# Reading substitutions in a minibinder for the protease Prp

The target is the ribosomal processing cysteine protease Prp from Bacillota.

Target sequence: MTRAIFRTRAQRILGFEISGHSGYAEAGEDIVCAGVSSAVQLTVNAVVEIIGVAAQVRSRREDAFVSLTLPGEMDDECMQQCQIALRALLLQLELLEEECPEFLNVIHSEV

Starting binder: DEDEEILELLEELYNRQAKRMKKHIKPENVEKFEKISRRSAKKLYEMILEDGSDAEKVIKFLRAMIKNFDNFGAFFFFDYDDDDDDDDQ

The two are predicted to dock like this:
Amino acid sequence: MTRAIFRTRAQRILGFEISGHSGYAEAGEDIVCAGVSSAVQLTVNAVVEIIGVAAQVRSRREDAFVSLTLPGEMDDECMQQCQIALRALLLQLELLEEECPEFLNVIHSEV
Amino acid sequence: DEDEEILELLEELYNRQAKRMKKHIKPENVEKFEKISRRSAKKLYEMILEDGSDAEKVIKFLRAMIKNFDNFGAFFFFDYDDDDDDDDQ
């Protein structure tokens, strides 16, 4: 099962952590694996490469972990663009969760 | 019309993503994955319109994402079995 935790404050997404099981994938997990992997890659590239924000990105293959944390201070335009990208990720993962609830859990964590 | 262009760009972006990911999905699951991708594009379009974002800036951003789609390299997999010995595509 993949877990996606979105850290929020005052309706802003500040970052996310996504982790999966280490070890064996079961039949039917391919949609979640492909969907999460592609959505995360698209989002990280949008924030880091296109918007150009110095976000902290960490990844670990052993437990299929990836995280992104926005910097504490940003100009308002960059923050607005990052919110579009991060809300798009959240929306994509919630739709995947709706279709595959046994394989993905999306959690909101207000900080 | 800017709203129609936003939808077209979102549909193009998500279609490219789905096309690239098909090879990692069992043939019997491809239709379901493609439906999720189309729903994602439409839902994101609705969210952007509700948000009141500057349409010109959204269009510029989406165009940059599409232009650079192939330059982002192969997508990142969480699967352990094939990661160590594959050529990037």

Every structure and effect described here is predicted, and none is measured.

## Step 1: I25->F, I36->L, F78->Y

The predicted effect is strongly negative, so the starting binder remains the current lead. Binder F25 adds target I31 to its contact with A34, while residue 36 shifts from target L96 to L95. Binder Y78 leaves target S37 and hydrogen-bonds to T2 and the G20 backbone. Meanwhile, binder K26 and N29 lose their hydrogen bonds to target D30. Any of these changes could contribute.

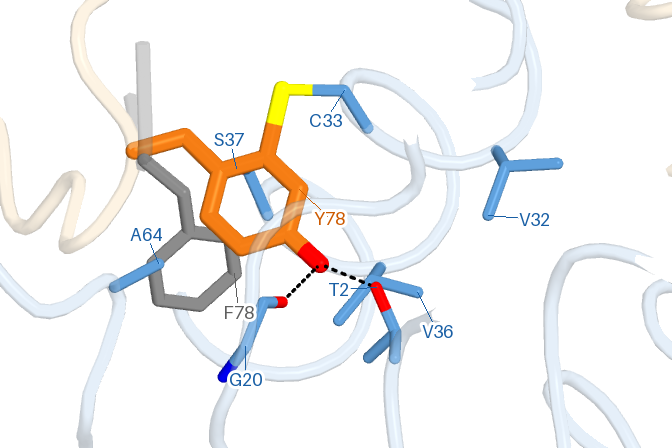
F78->Y near target T2, G20, C33 and S37, with the old side chain gray, the new one orange and target residues blue. Here and below, any dashes link polar atoms that lie close in one sampled model; the description keeps to bonds found in a majority of the models.

## Step 2: L13->I, R39->I, D83->Y

These substitutions are predicted to be harmless, but bring no gain and are not kept. Binder I13 meets target L42 as leucine did. Binder I39 still rests against target L95 but cannot form arginine's salt bridges to E98 and E99, which therefore seem dispensable. Binder position 83 has no lasting contact either way.

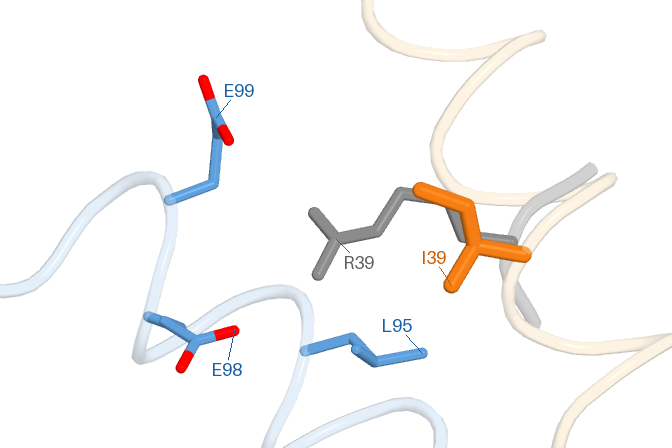
R39->I beside target L95, E98 and E99.

## Step 3: I25->K, N29->F, F33->L

By the model, this variant is less likely to bind. Binder K25 lets go of target A34, and F29 keeps target I31 but cannot hydrogen-bond to D30. Binder L33 loses the ring's contacts with target I31, A34 and G35. Small residues such as alanine and glycine leave room for a bulky partner, so uncovering them is a plausible cost.

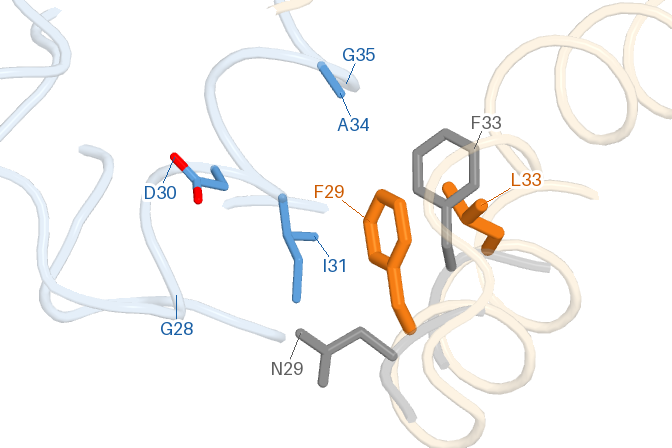
N29->F and F33->L with target D30, I31, A34 and G35.

## Step 4: K43->L, S53->N, F75->Y

The predicted effect is neutral. Binder L43 covers target L91 and L95, as lysine's long carbon chain did. Binder N53 gains a hydrogen bond to target Q80, while Y14 loses one to target Q92. Binder residue 75 goes from grazing target S37 and Q41 to having no stable partner.

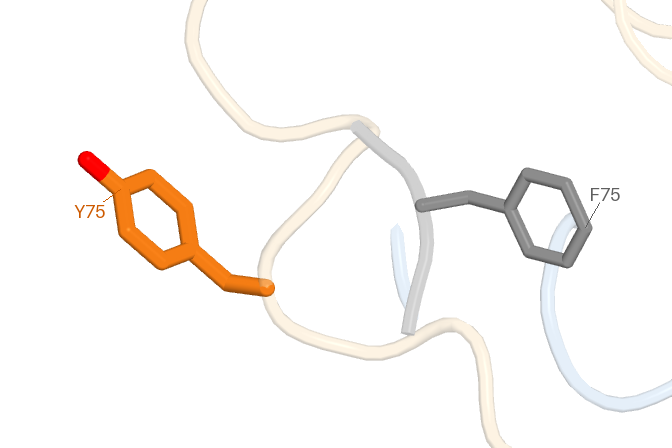
F75->Y, with the old binder overlaid on the new pose and no target residue near enough to draw.

## Step 5: H24->F, K57->S, M65->I

This set is predicted to be helpful, and the variant becomes the current lead. Binder residue 24 still only brushes target D30, and S57 gives up lysine's salt bridge to target E77. The shorter, branched binder I65 keeps target A46 and I50 but releases L42. Nearby, binder F61 trades target A46 for Q81 and I84, and S53 hydrogen-bonds to target Q80. The binder's third helix may sit better, though no single substitution can take the credit.

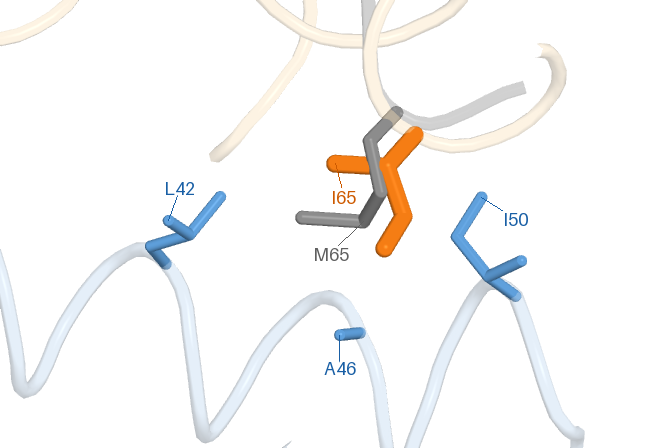
M65->I against target L42, A46 and I50.

## Step 6: F33->W, I36->T, F61->Y

The combination is predicted to be harmful. Binder W33 preserves the contacts with target I31, A34 and G35, but the smaller, more polar T36 hardly reaches target L96 and E99. Binder Y61 retains target I51 and I84 while losing I50 and Q81; its hydroxyl may fit poorly among isoleucines. The bond from binder S53 to target Q80 also disappears.

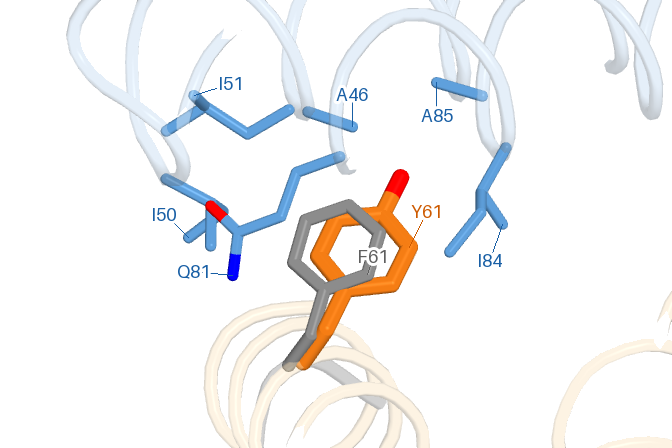
F61->Y among target I50, I51, Q81 and I84.

## Step 7: S40->I, K43->M, D83->Y

The predicted effect is negative. Binder I40 presses against target Q92 and L95, which serine only skimmed. Binder M43 keeps target L91 and L95, and Y83 stays clear of the target. Farther away, binder F61 loses target Q81 and I84, and S53 loses target Q80. Extra bulk at position 40 may displace the binder, a reminder that added contact can have distant costs.

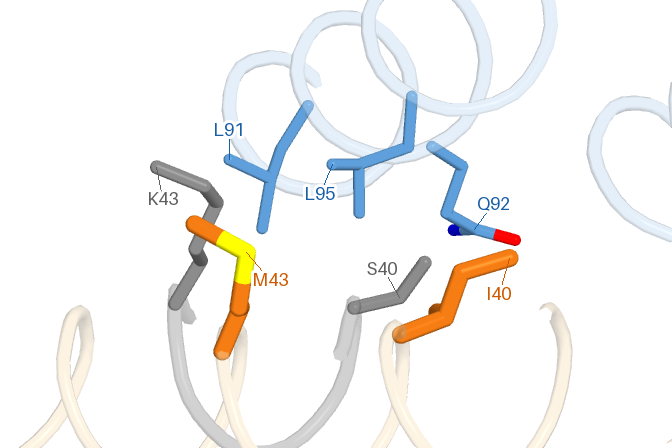
K43->M and S40->I facing target L91, Q92 and L95.

## Step 8: N29->L, N68->L, D86->M

By the model, binding is about as likely as before. Binder L29 loses the hydrogen bond to target D30 but lies against E29 and I31. The backbone of binder K26 switches from target D30 to G28, perhaps compensating. Binder L68 keeps target I50, and position 86 remains unengaged.

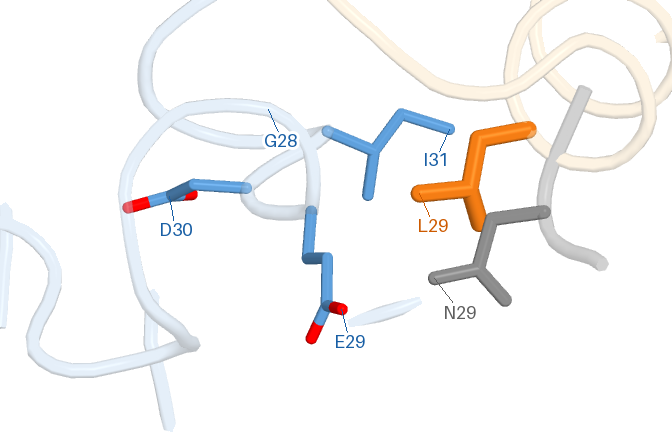
N29->L alongside target G28, E29, D30 and I31.

## Step 9: L13->Q, K32->Q, F78->K

This binder is less likely to bind, by the model. Binder Q13 still touches target L42, but sets a polar amide against a hydrocarbon side chain. Binder Q32 replaces the salt bridge to target E99 with a hydrogen bond. At binder position 78, a charged lysine settles against target C33, which phenylalanine only grazed. Poorer chemical matching may explain the decline.

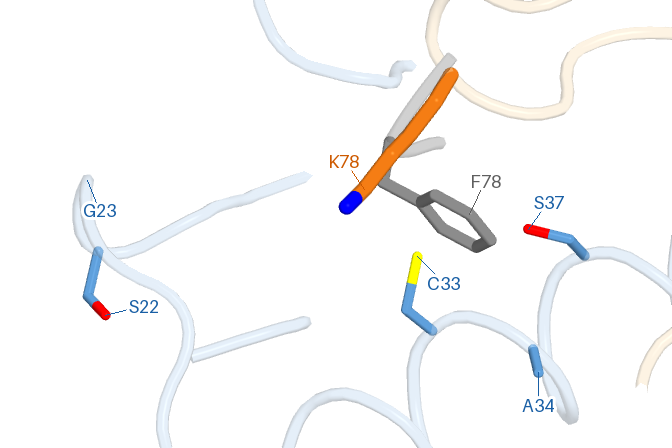
F78->K near target C33, A34 and S37.

## Step 10: K32->R, F61->A, F77->Y

These substitutions are predicted to be very harmful. Binder R32 preserves the salt bridge to target E99, and Y77 keeps target I18 while exchanging V36 and V66 for S37 and A64. Binder A61 is the main suspect: its methyl group scarcely reaches target I50 and abandons I51, Q81 and I84, leaving a largely hydrophobic patch unfilled.

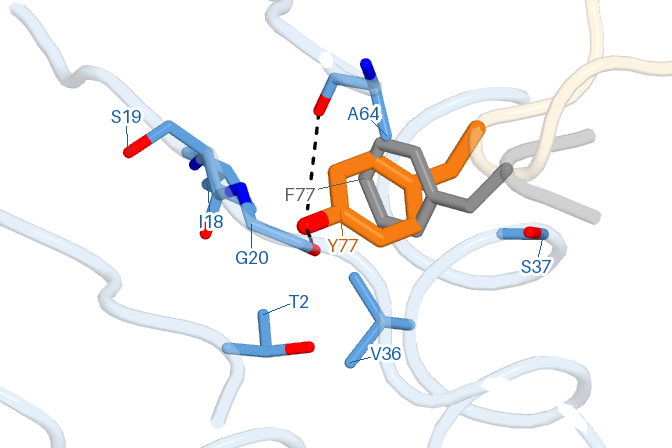
F77->Y with target I18, V36, S37 and A64.

## Step 11: S53->D, F78->I, D85->T

The predicted effect is negligible. Binder D53 drops the hydrogen bond to target Q80, so losing that bond probably does not explain earlier declines by itself. Binder I78 skims target C33 and S37 as phenylalanine did, and T85 loses a faint contact with target R60.

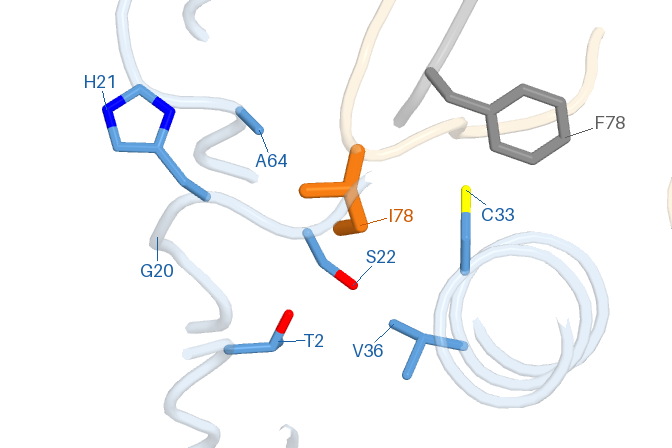
F78->I near target C33 and V36, with the old binder overlaid on the new pose.

## Step 12: M21->S, G73->T, D83->H

The set is predicted to be harmless. Binder S21 largely withdraws from target A34 and S38, T73 loses glycine's backbone hydrogen bonds to target Q41 and N45, and H83 has no partner. The contacts do not explain why these losses cost so little.

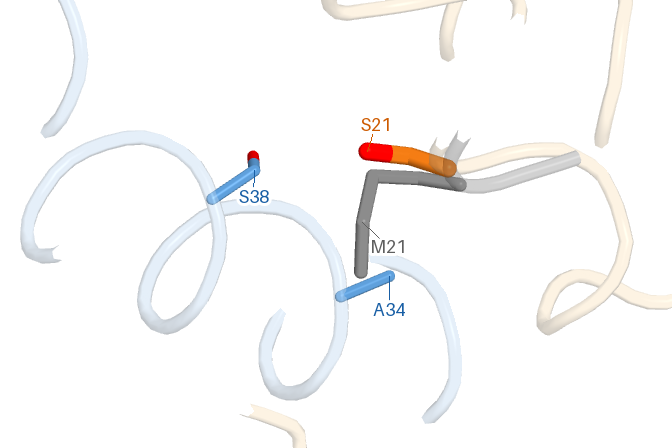
M21->S opposite target A34 and S38.

## Step 13: Y80->E, D86->E, D87->Q

The model finds binding no more or less likely. None of these positions in the binder's tail holds a contact before or after, which fits their tolerance of change.

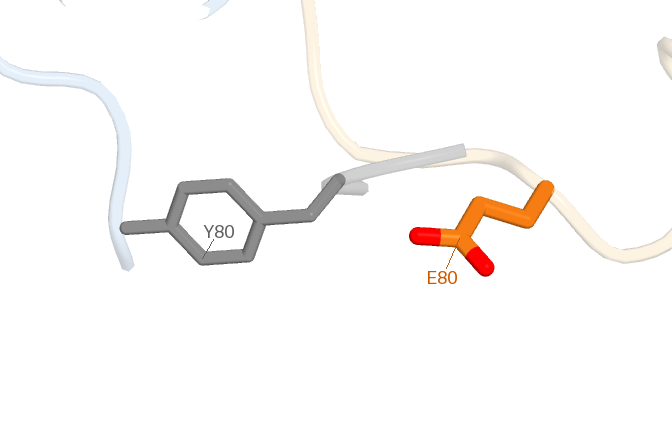
Y80->E, with the old binder overlaid on the new pose and no target residue close enough to show.

## Step 14: F61->W, F76->I, D81->N

Here the predicted effect is negative. Binder W61 keeps target I51 and I84 and reaches A85, but loses I50 and Q81, as tyrosine did. The larger ring may not sit as snugly. Binder residue 76 moves from target S37 to R61, N81 touches nothing steadily, and K43 parts from target L91.

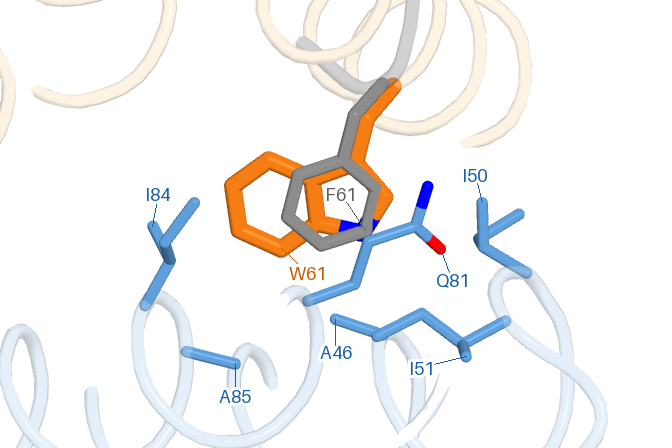
F61->W surrounded by target I50, I51, Q81, I84 and A85.

## Step 15: F77->E, D85->G, D88->F

Together these are predicted to be harmless. Binder E77 surrenders the ring's hydrophobic contacts with target I18, V36 and V66, while G85 and F88 make no lasting contact. Such tolerance suggests that this stretch of the binder is only loosely anchored.

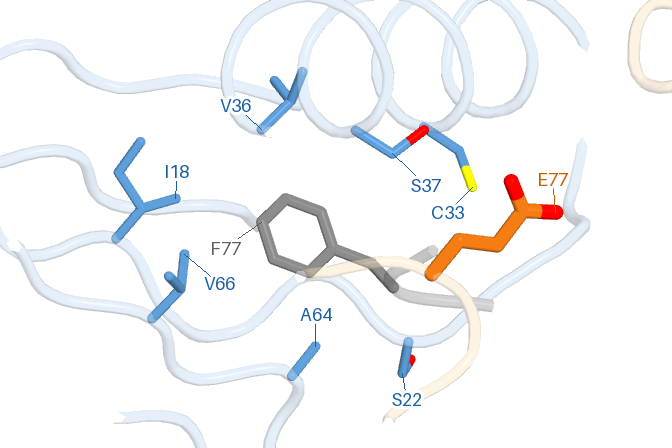
F77->E near target I18, V36, S37 and V66.

## Step 16: F77->E, Y80->M, Q89->N

The predicted effect is neutral. This time binder E77 forms a salt bridge with target R61. Binder M80, previously an unengaged tyrosine, finds target C33 and A34, and N89 stays free. The same glutamate behaving differently in successive steps again suggests a mobile tail.

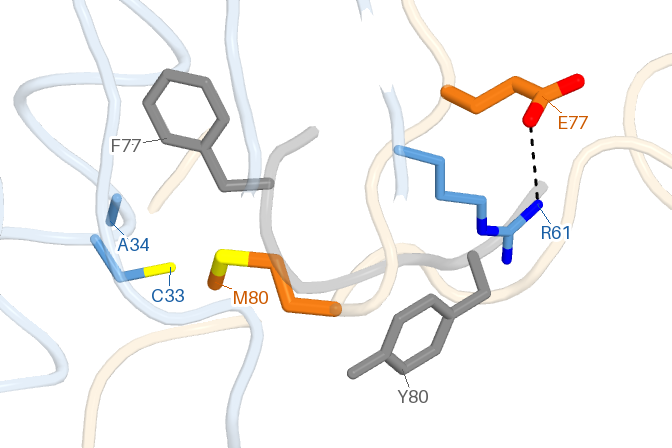
F77->E and Y80->M with target C33, A34 and R61, the old binder overlaid on the new pose.

## Step 17: Q17->N, I36->S, D86->F

By the model, this variant is much less likely to bind. The shorter binder N17 still hydrogen-bonds to target S38, though no longer to its backbone, and F86 has no partner. Binder S36 loses target L96 and nearly loses E99. Leucine, threonine and serine at position 36 all weaken the L96 contact and all appear in poorer designs, suggesting that isoleucine's shape matters as well as its hydrophobicity.

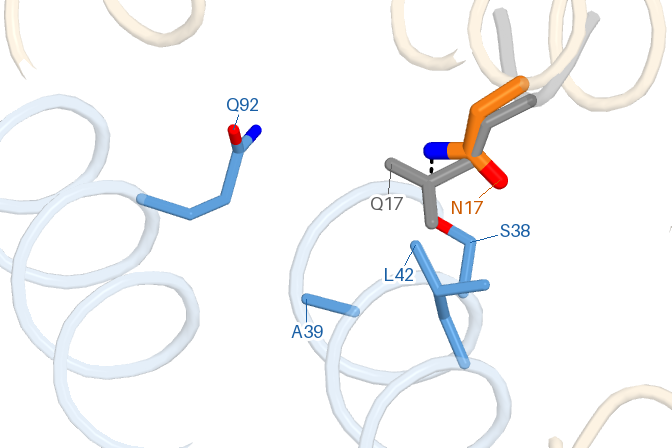
Q17->N beside target S38, A39, L42 and Q92.

## Step 18: M21->V, F75->Y, D81->S

The predicted effect is positive, and these substitutions join the current lead. Binder V21 keeps target A34 but releases S38, while I25 moves onto target D30 and I31, and F33 gains target L96. Binder Y75 shifts from target V40, Q41, S59 and V66 to V44 and V57, whose nonpolar side chains suit a ring. Binder S81 makes no steady contact. Since F75->Y was part of a neutral set in step 4, any benefit from it probably depends on context.

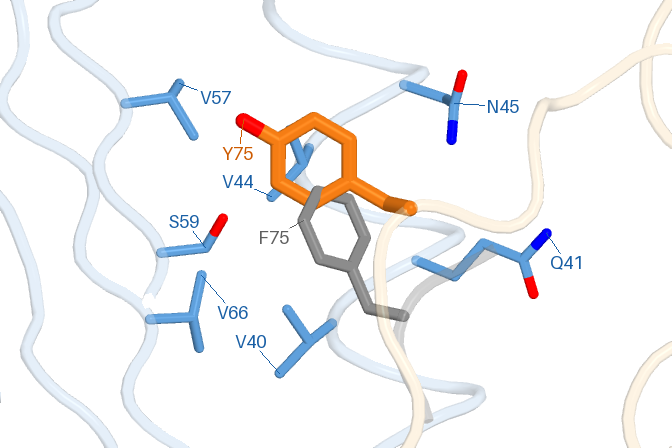
F75->Y among target V40, Q41, V44, V57, S59 and V66.

## What Prp wants from a binder

The best design carries H24->F, K57->S and M65->I from step 5, plus M21->V, F75->Y and D81->S from step 18. Its interface is predicted with confidence.

Final binder: DEDEEILELLEELYNRQAKRVKKFIKPENVEKFEKISRRSAKKLYEMILEDGSDAESVIKFLRAIIKNFDNFGAYFFFDYSDDDDDDDQ

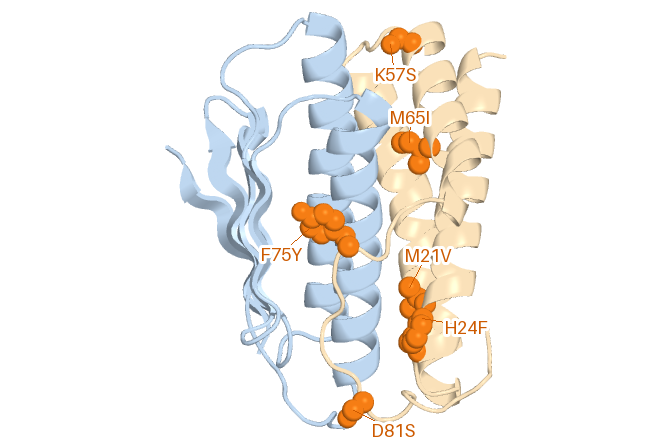
The final complex, with the target pale blue, the binder pale orange and side chains that differ from the start as orange spheres.

Because substitutions always came in groups, preferences at single positions are inferences. The predictions most consistently favor binder F61 among target I50, I51, Q81 and I84, and binder I36 against target L96 and E99. Every replacement tried at either position, even a similar one, belonged to a poorer design.

Around these anchors, the predictions favor nonpolar side chains: binder L13 on target L42, V21 on target A34, I25 on target I31, F33 on target G35 and L96, and I65 on target A46 and I50. Binder Y75 adds a ring against target V44 and V57. Binder Q17 supplies a hydrogen bond to target Q92, and shortening it may be risky.

The salt bridges from binder R39, the hydrogen bonds from binder N29 and S53, and the side chains from position 80 onward appear to matter less. The predictions argue against reshaping the anchors, adding bulk at binder position 40, or placing polar groups where the target offers hydrophobic surface.